The starting design is an 86-residue helical minibinder against a CipC-like antibiotic response protein from Agaricomycetes, and the prediction gives it no reliable position on that target. All structures and changes in binding described here come from a computational model that evaluates predicted interfaces, and none is measured.

Target sequence: MTFFQRNSEPATAWDTYQTTEHKSSLSHELIAAAAAFEGAKAYGKHVEEYGKPESHEKAREIFAAGAGAFIDHEIETRGLNALDKEKAKRQATKHFDDTYTF

Starting binder sequence: QKKKEKLSKKERKEYRKLIEKLRDEALDLVEKLKKKGKITPEEADDIVKYVASAVKLFKKEDEKGAREALRKLVSVAIQLYEILAQ

This is the structural model for those sequences.
Amino acid sequence: MTFFQRNSEPATAWDTYQTTEHKSSLSHELIAAAAAFEGAKAYGKHVEEYGKPESHEKAREIFAAGAGAFIDHEIETRGLNALDKEKAKRQATKHFDDTYTF
Amino acid sequence: QKKKEKLSKKERKEYRKLIEKLRDEALDLVEKLKKKGKITPEEADDIVKYVASAVKLFKKEDEKGAREALRKLVSVAIQLYEILAQ
């Protein structure tokens, strides 16, 4: 049975984050994974529409914009603290940096 | 408050949802690459098996398995998008 039907996943992940305060390492990992997914999706949409970016730096920018937009949305609606936001962004871009071969 | 090495029922559900969404996205991309001729059917089958094995890392529904599964699925998605760009 699949779980992915609507736009509920980010909200559901955020609800888990809000209810598990002293699970901060898990919560950061969950947010970072969700953000990395949105980054990969944003990068893929760019590549599909415009082709591969001209440099690794540009590719990372597109990924980071997608991941950052997700994180910024969660800040706006749920109120992430600044520390959690930075950790989530670093972990999301680390996924890209560790995987990206230029 | 709550300290656990295993995920709660709600956490397991949330991680499973995310893992399955990434799996589905990766599989969709594999089909797209195959359709575009960017990978062979044999390569597509190998990637599908890799994706399945990554999902299985969450078989015990524990934090370590969730972390490993998510890392591998995100990595695979990024690599597949790189192939799309070639």

Each variant is built on the best design so far and compared with it. Mutations are always in the binder.

With D46E in helix 2 and S75H in helix 3, the modelled interface improves. The binder now has a defined pose, in which H75 lies against the target's H95 and hydrogen-bonds to it, while E46 makes no consistent contact. Histidine offers both a ring for packing and nitrogens for hydrogen bonding, so it is the likelier contributor, although neither mutation is tested alone. Both are carried forward.

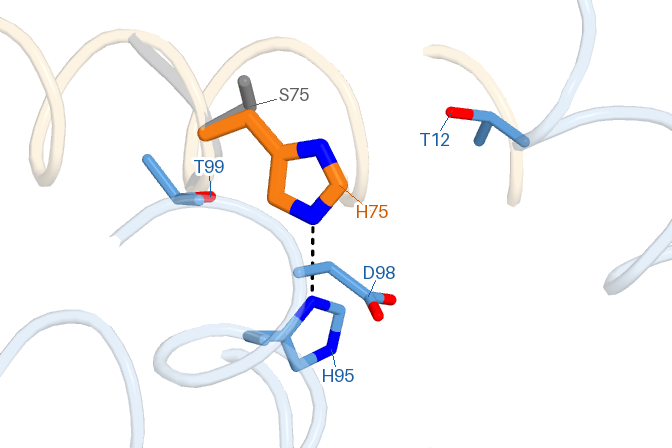
S75H with the old binder laid onto the new pose, showing the old side chain in gray, the new one in orange and target residues T12, H95, D98 and T99 in blue. In every panel, a dashed line is a polar contact in that particular model; only those that persist from model to model count as bonds in the text.

R71Q, in helix 3, leaves predicted affinity about the same. The arginine packs against the target's T12 and forms a salt bridge with its D15, whereas the neutral glutamine only grazes target H95. Binder E14 also loses contact with target L30. The salt bridge appears dispensable, and R71 stays.

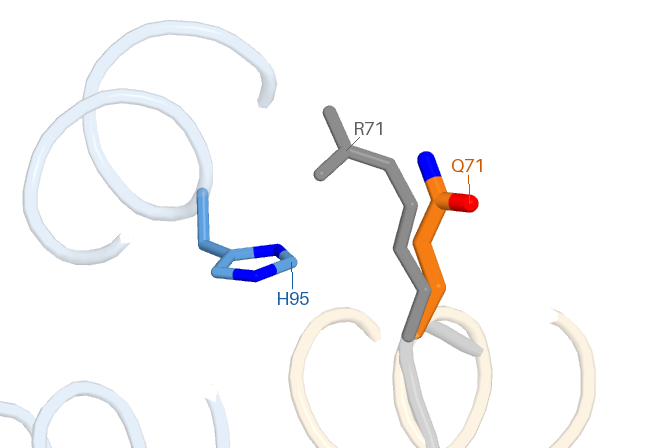
R71Q beside target H95, with the old binder laid onto the new pose.

The helix 3 pair R71M and I78V underperforms in silico, with no dependable pose, and is dropped. Methionine cannot keep the salt bridge to target D15, and valine shortens a side chain that nestles among target F63, H95, F96 and T99. Since glutamine is tolerated at 71, poorer filling of that aromatic pocket is a reasonable suspect, but the two effects are not separated.

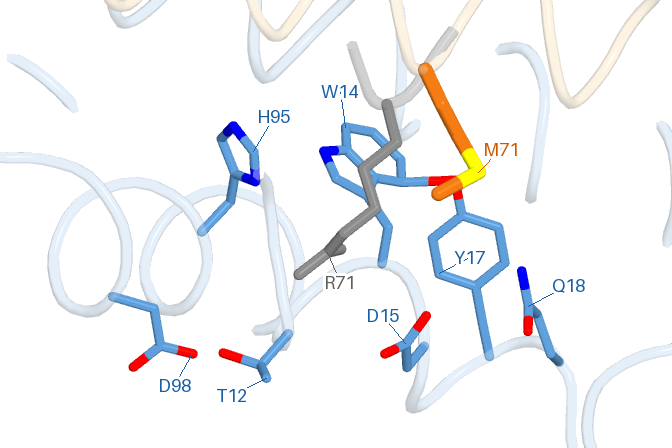
R71M with nearby target residues, including T12, D15 and H95.

Computed binding goes up with Q79K, also in helix 3. The glutamine brushes target F4, N7 and T99, and the lysine brushes only T99, so local contacts do not explain the gain. The pose shifts: binder E11 gains a hydrogen bond to target S24 and binder R71 settles against target H95. Meanwhile, binder E63 approaches the like-charged target E29, and binder I47, Y50 and I83 lose their packing on target F3 and F4. K79 is kept.

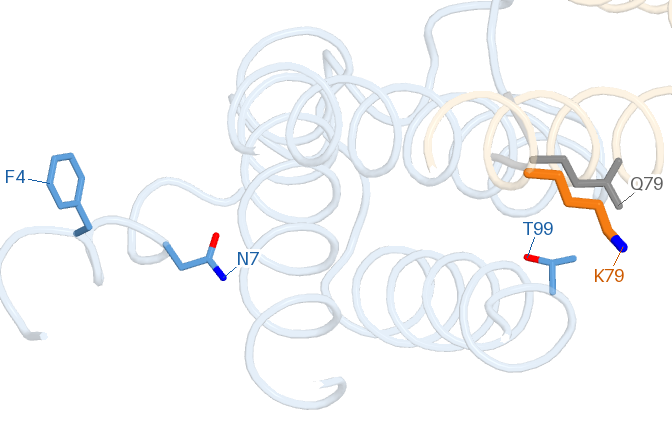
Q79K with target F4, N7 and T99.

K32R, in helix 1, makes no real difference to computed binding. Either side chain forms a salt bridge with target E48, suggesting that the two positive residues are interchangeable here. The hydrogen bond from binder E11 to target S24 disappears at no evident cost. The design retains K32.

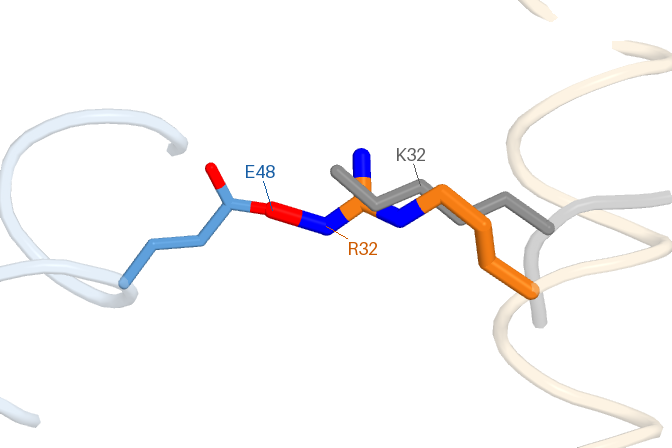
K32R with target E48.

L18R, earlier in the same helix, is computed to be roughly neutral. The leucine's packing on target L30 and A34 gives way to a salt bridge with target E74, close to the positive target R78. The pose moves, bringing binder E25 near the like-charged target E38 and breaking the bond between binder E11 and target S24. The new attraction may simply offset the repulsions and lost packing. L18 remains.

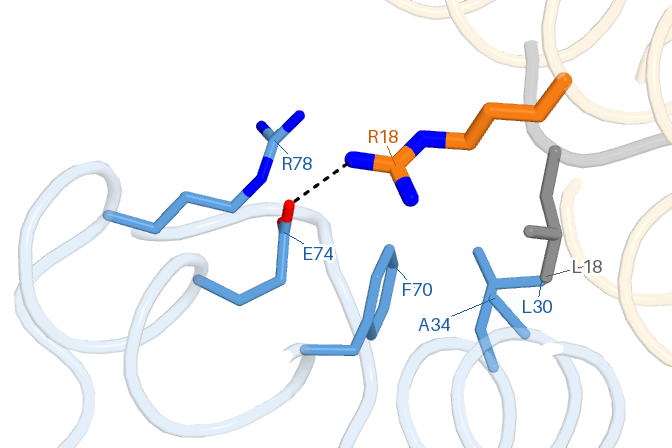
L18R with target L30, A34, F70, E74 and R78.

With Y81G in helix 3, the modelled interface deteriorates sharply. The tyrosine lies across target A40, K41 and G44, where the small alanine and glycine leave room for a broad ring. Glycine removes that cover and tends to destabilize helices, either of which could explain why the binder no longer finds a clear pose. The mutation is discarded.

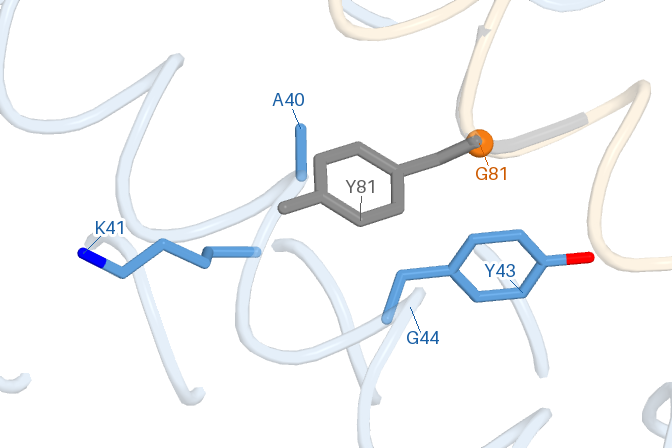
Y81G laid onto the earlier design's pose, with target A40, K41, Y43 and G44.

Predicted affinity is lower when L18I in helix 1 is combined with A85V in helix 3. Beforehand, L18 contacts target L30 and A34, and A85 contacts target V47; afterwards, the placement is uncertain. Both new residues branch at the beta carbon, which suits helices less well and may crowd a close fit. Neither can be blamed individually, and neither is kept.

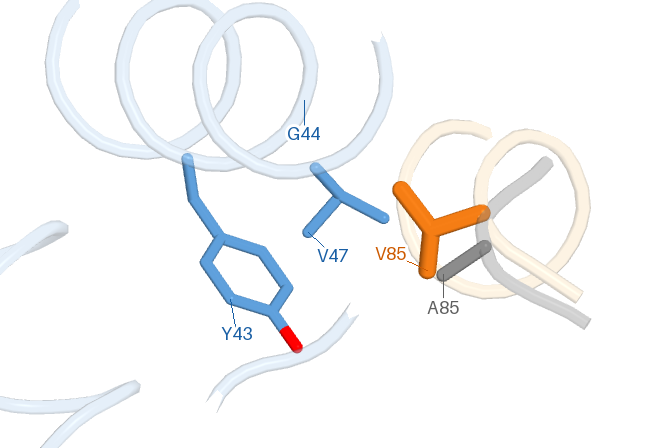
A85V with target Y43, G44 and V47.

E25T, in helix 1, outperforms the best design so far by a wide margin in silico. The glutamate packs on target F37 and forms a salt bridge with target K41; threonine keeps only the packing. As the pose adjusts, binder E11 reaches target L26, binder L18 reaches target A33, and binder E14 pairs with target R78. Binder E63 also moves away from the like-charged target E29, while binder E11 and A77 lose their respective contacts with target S24 and F37. A small, uncharged neighbor for F37 may allow better seating overall, outweighing the lost salt bridge. T25 is carried forward.

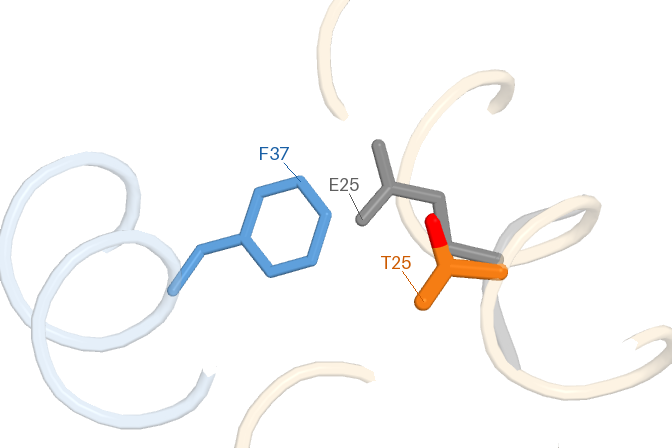
E25T beside target F37, with the old binder laid onto the new pose.

E82L, in helix 3, is computed to be strongly unfavorable. The glutamate packs against Y100 and F102 in the target's C-terminal tail and hydrogen-bonds to T101 and to the backbone of T101 and F102. Leucine touches target Y43 and Y100 but has no polar atoms in its side chain to replace those bonds, the probable cause of the drop. In the shifted pose, a new salt bridge between binder K21 and target E38 does not compensate. E82 stays.

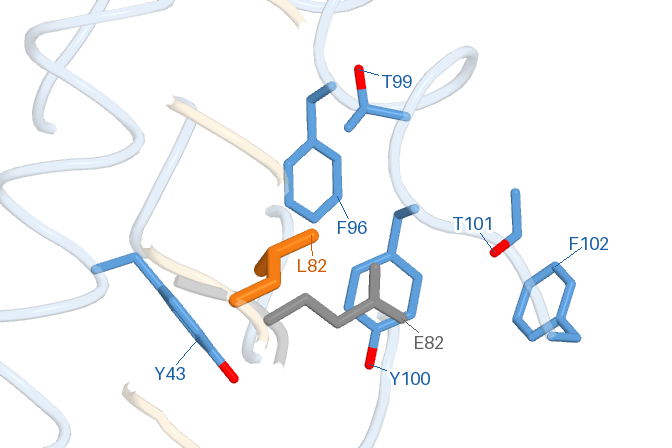
E82L with target Y43, F96 and T99 through F102.

Pairing L22M in helix 1 with E82L also sends computed binding far down. M22 adds target A33 to the leucine's contact with target F37, but L82 again forfeits the hydrogen bonds to the tail. The binder moves, gaining polar contacts elsewhere while its L18 leaves target A33 and its Y81 leaves target Y43. E82L alone is enough for a large loss, so this says little about M22. Both are dropped.

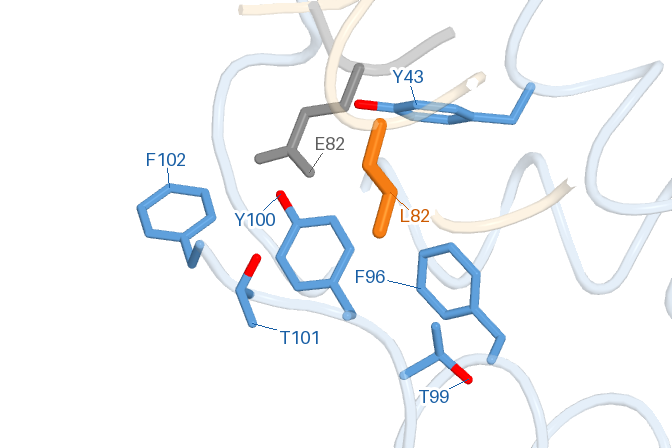
E82L in the variant with L22M, with target Y43, F96 and T99 through F102.

L18M gives a much lower predicted affinity. At this stage the leucine sits on target A33 and A34, whereas methionine contacts L30 and A34 in a shifted pose that also brings binder L84 against target E48. Leucine's shape may suit the seating adopted after E25T, though arginine was tolerated before that change and the contacts do not fully account for so large a loss. L18 is retained.

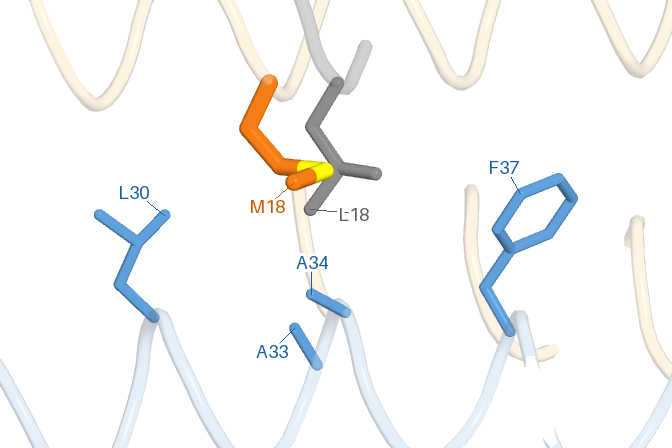
L18M with target L30, A33, A34 and F37.

The helix 3 mutation V74A underperforms badly in silico. Valine touches both A33 and H95 of the target, bridging residues far apart in its sequence. Alanine probably leaves a gap between them, and the prediction no longer settles on a pose. The valine stays.

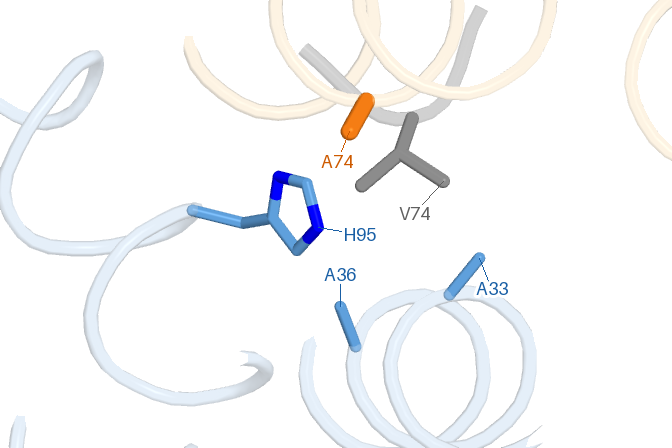
V74A laid onto the earlier design's pose, with target A33, A36 and H95.

For L22M on its own, computed binding goes down. Methionine again reaches target A33 as well as F37, and the pose shifts. Helix 3 picks up contacts, including a hydrogen bond from binder H75 to target T99, but binder E14 and L18 lose their packing on target L30 and A33, respectively. The longer side chain may displace its helix 1 neighbors, and it is not adopted.

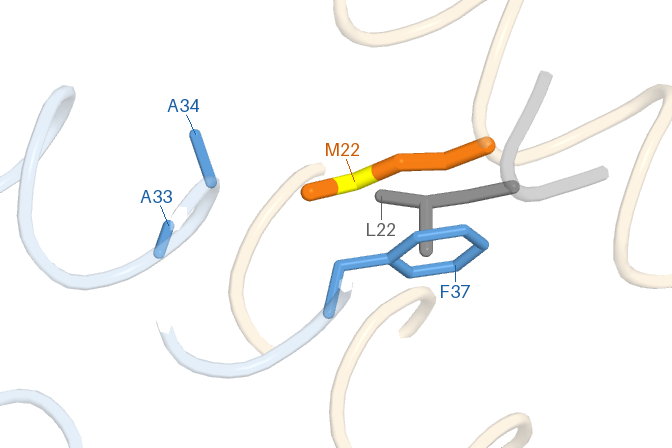
L22M with target A33, A34 and F37.

The modelled interface deteriorates greatly with R67V in helix 3. Arginine lies along target E29 and forms a salt bridge with it. Valine has neither the reach nor the charge to do this, which plausibly explains the loss of a well-defined pose. R67 is left in place.

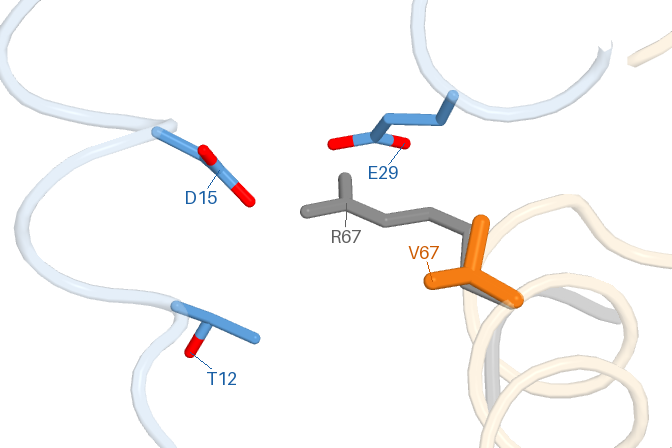
R67V laid onto the earlier design's pose, with target T12, D15 and E29.

Together, V76A and E82L in helix 3 are computed to be highly unfavorable. V76 packs on target F4, while alanine has no lasting contact, and L82 once more trades the hydrogen bonds to the tail for packing on target Y43 and Y100. The pose shifts, separating binder L18 from target A33 and binder Y81 from target Y43. Given the large penalty of E82L alone, the cost of V76A is unknown. Neither is carried forward.

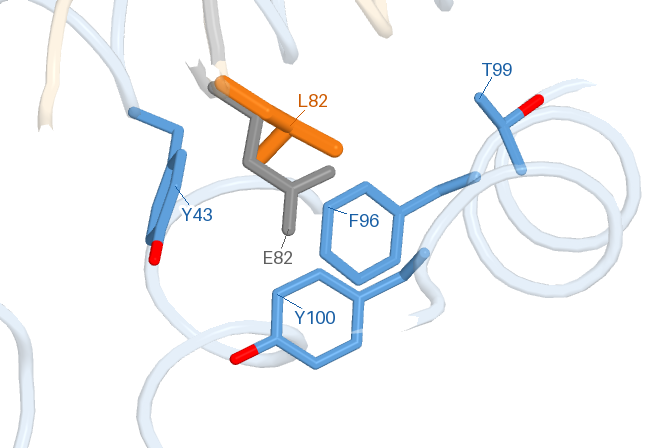
E82L in the variant with V76A, with the old binder laid onto the new pose and target Y43, F96, T99 and Y100 shown.

Predicted affinity is far lower with K79L. In the pose reached after E25T, the lysine packs against target F4 and hydrogen-bonds to target T101. Leucine could offer a nonpolar surface but not that bond, and the binder has no reliable placement. Along with the earlier gain over glutamine, this suggests a preference for a long, positively charged side chain. K79 stays.

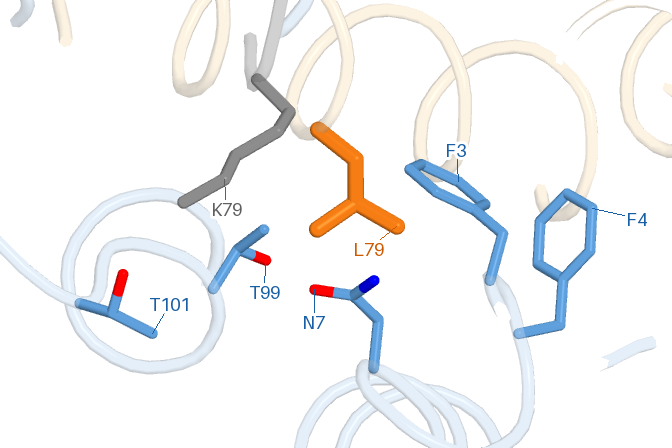
K79L with target F3, F4, N7, T99 and T101.

The best design overall is the one reached with E25T, carrying D46E, S75H, Q79K and E25T. It far outperforms the starting design in silico, and its interface is predicted with confidence.

Final binder sequence: QKKKEKLSKKERKEYRKLIEKLRDTALDLVEKLKKKGKITPEEADEIVKYVASAVKLFKKEDEKGAREALRKLVHVAIKLYEILAQ

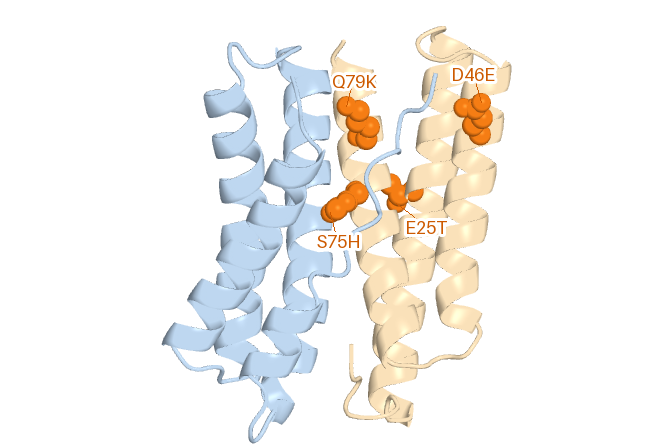
The whole final complex, with the target in pale blue, the binder in pale orange and the side chains that differ from the start as orange spheres.

Against this target, the predictions favor a well-fitted nonpolar core with a few specific polar anchors, supplied mainly by binder helix 3. The core has valine at 74 between target A33 and H95, and a broad tyrosine ring at 81 over target A40 to G44. Isoleucine at 78 fills the target's aromatic pocket and histidine at 75 bonds to target H95, though both were changed only alongside other mutations. The anchors are arginine at 67 for target E29, and lysine at 79 and glutamate at 82 for hydrogen bonds to the target's tail. Along helix 1, the model prefers leucines at 18 and 22 and a small, neutral threonine at 25, facing target A33, A34 and F37. There is some latitude at binder position 32, which accepts either lysine or arginine, and at 71, which tolerated glutamine. The changes to avoid, on these predictions, are shrinking 74 or 81, putting methionine at 18 or 22, and replacing the anchors at 67, 79 or 82 with hydrophobic side chains.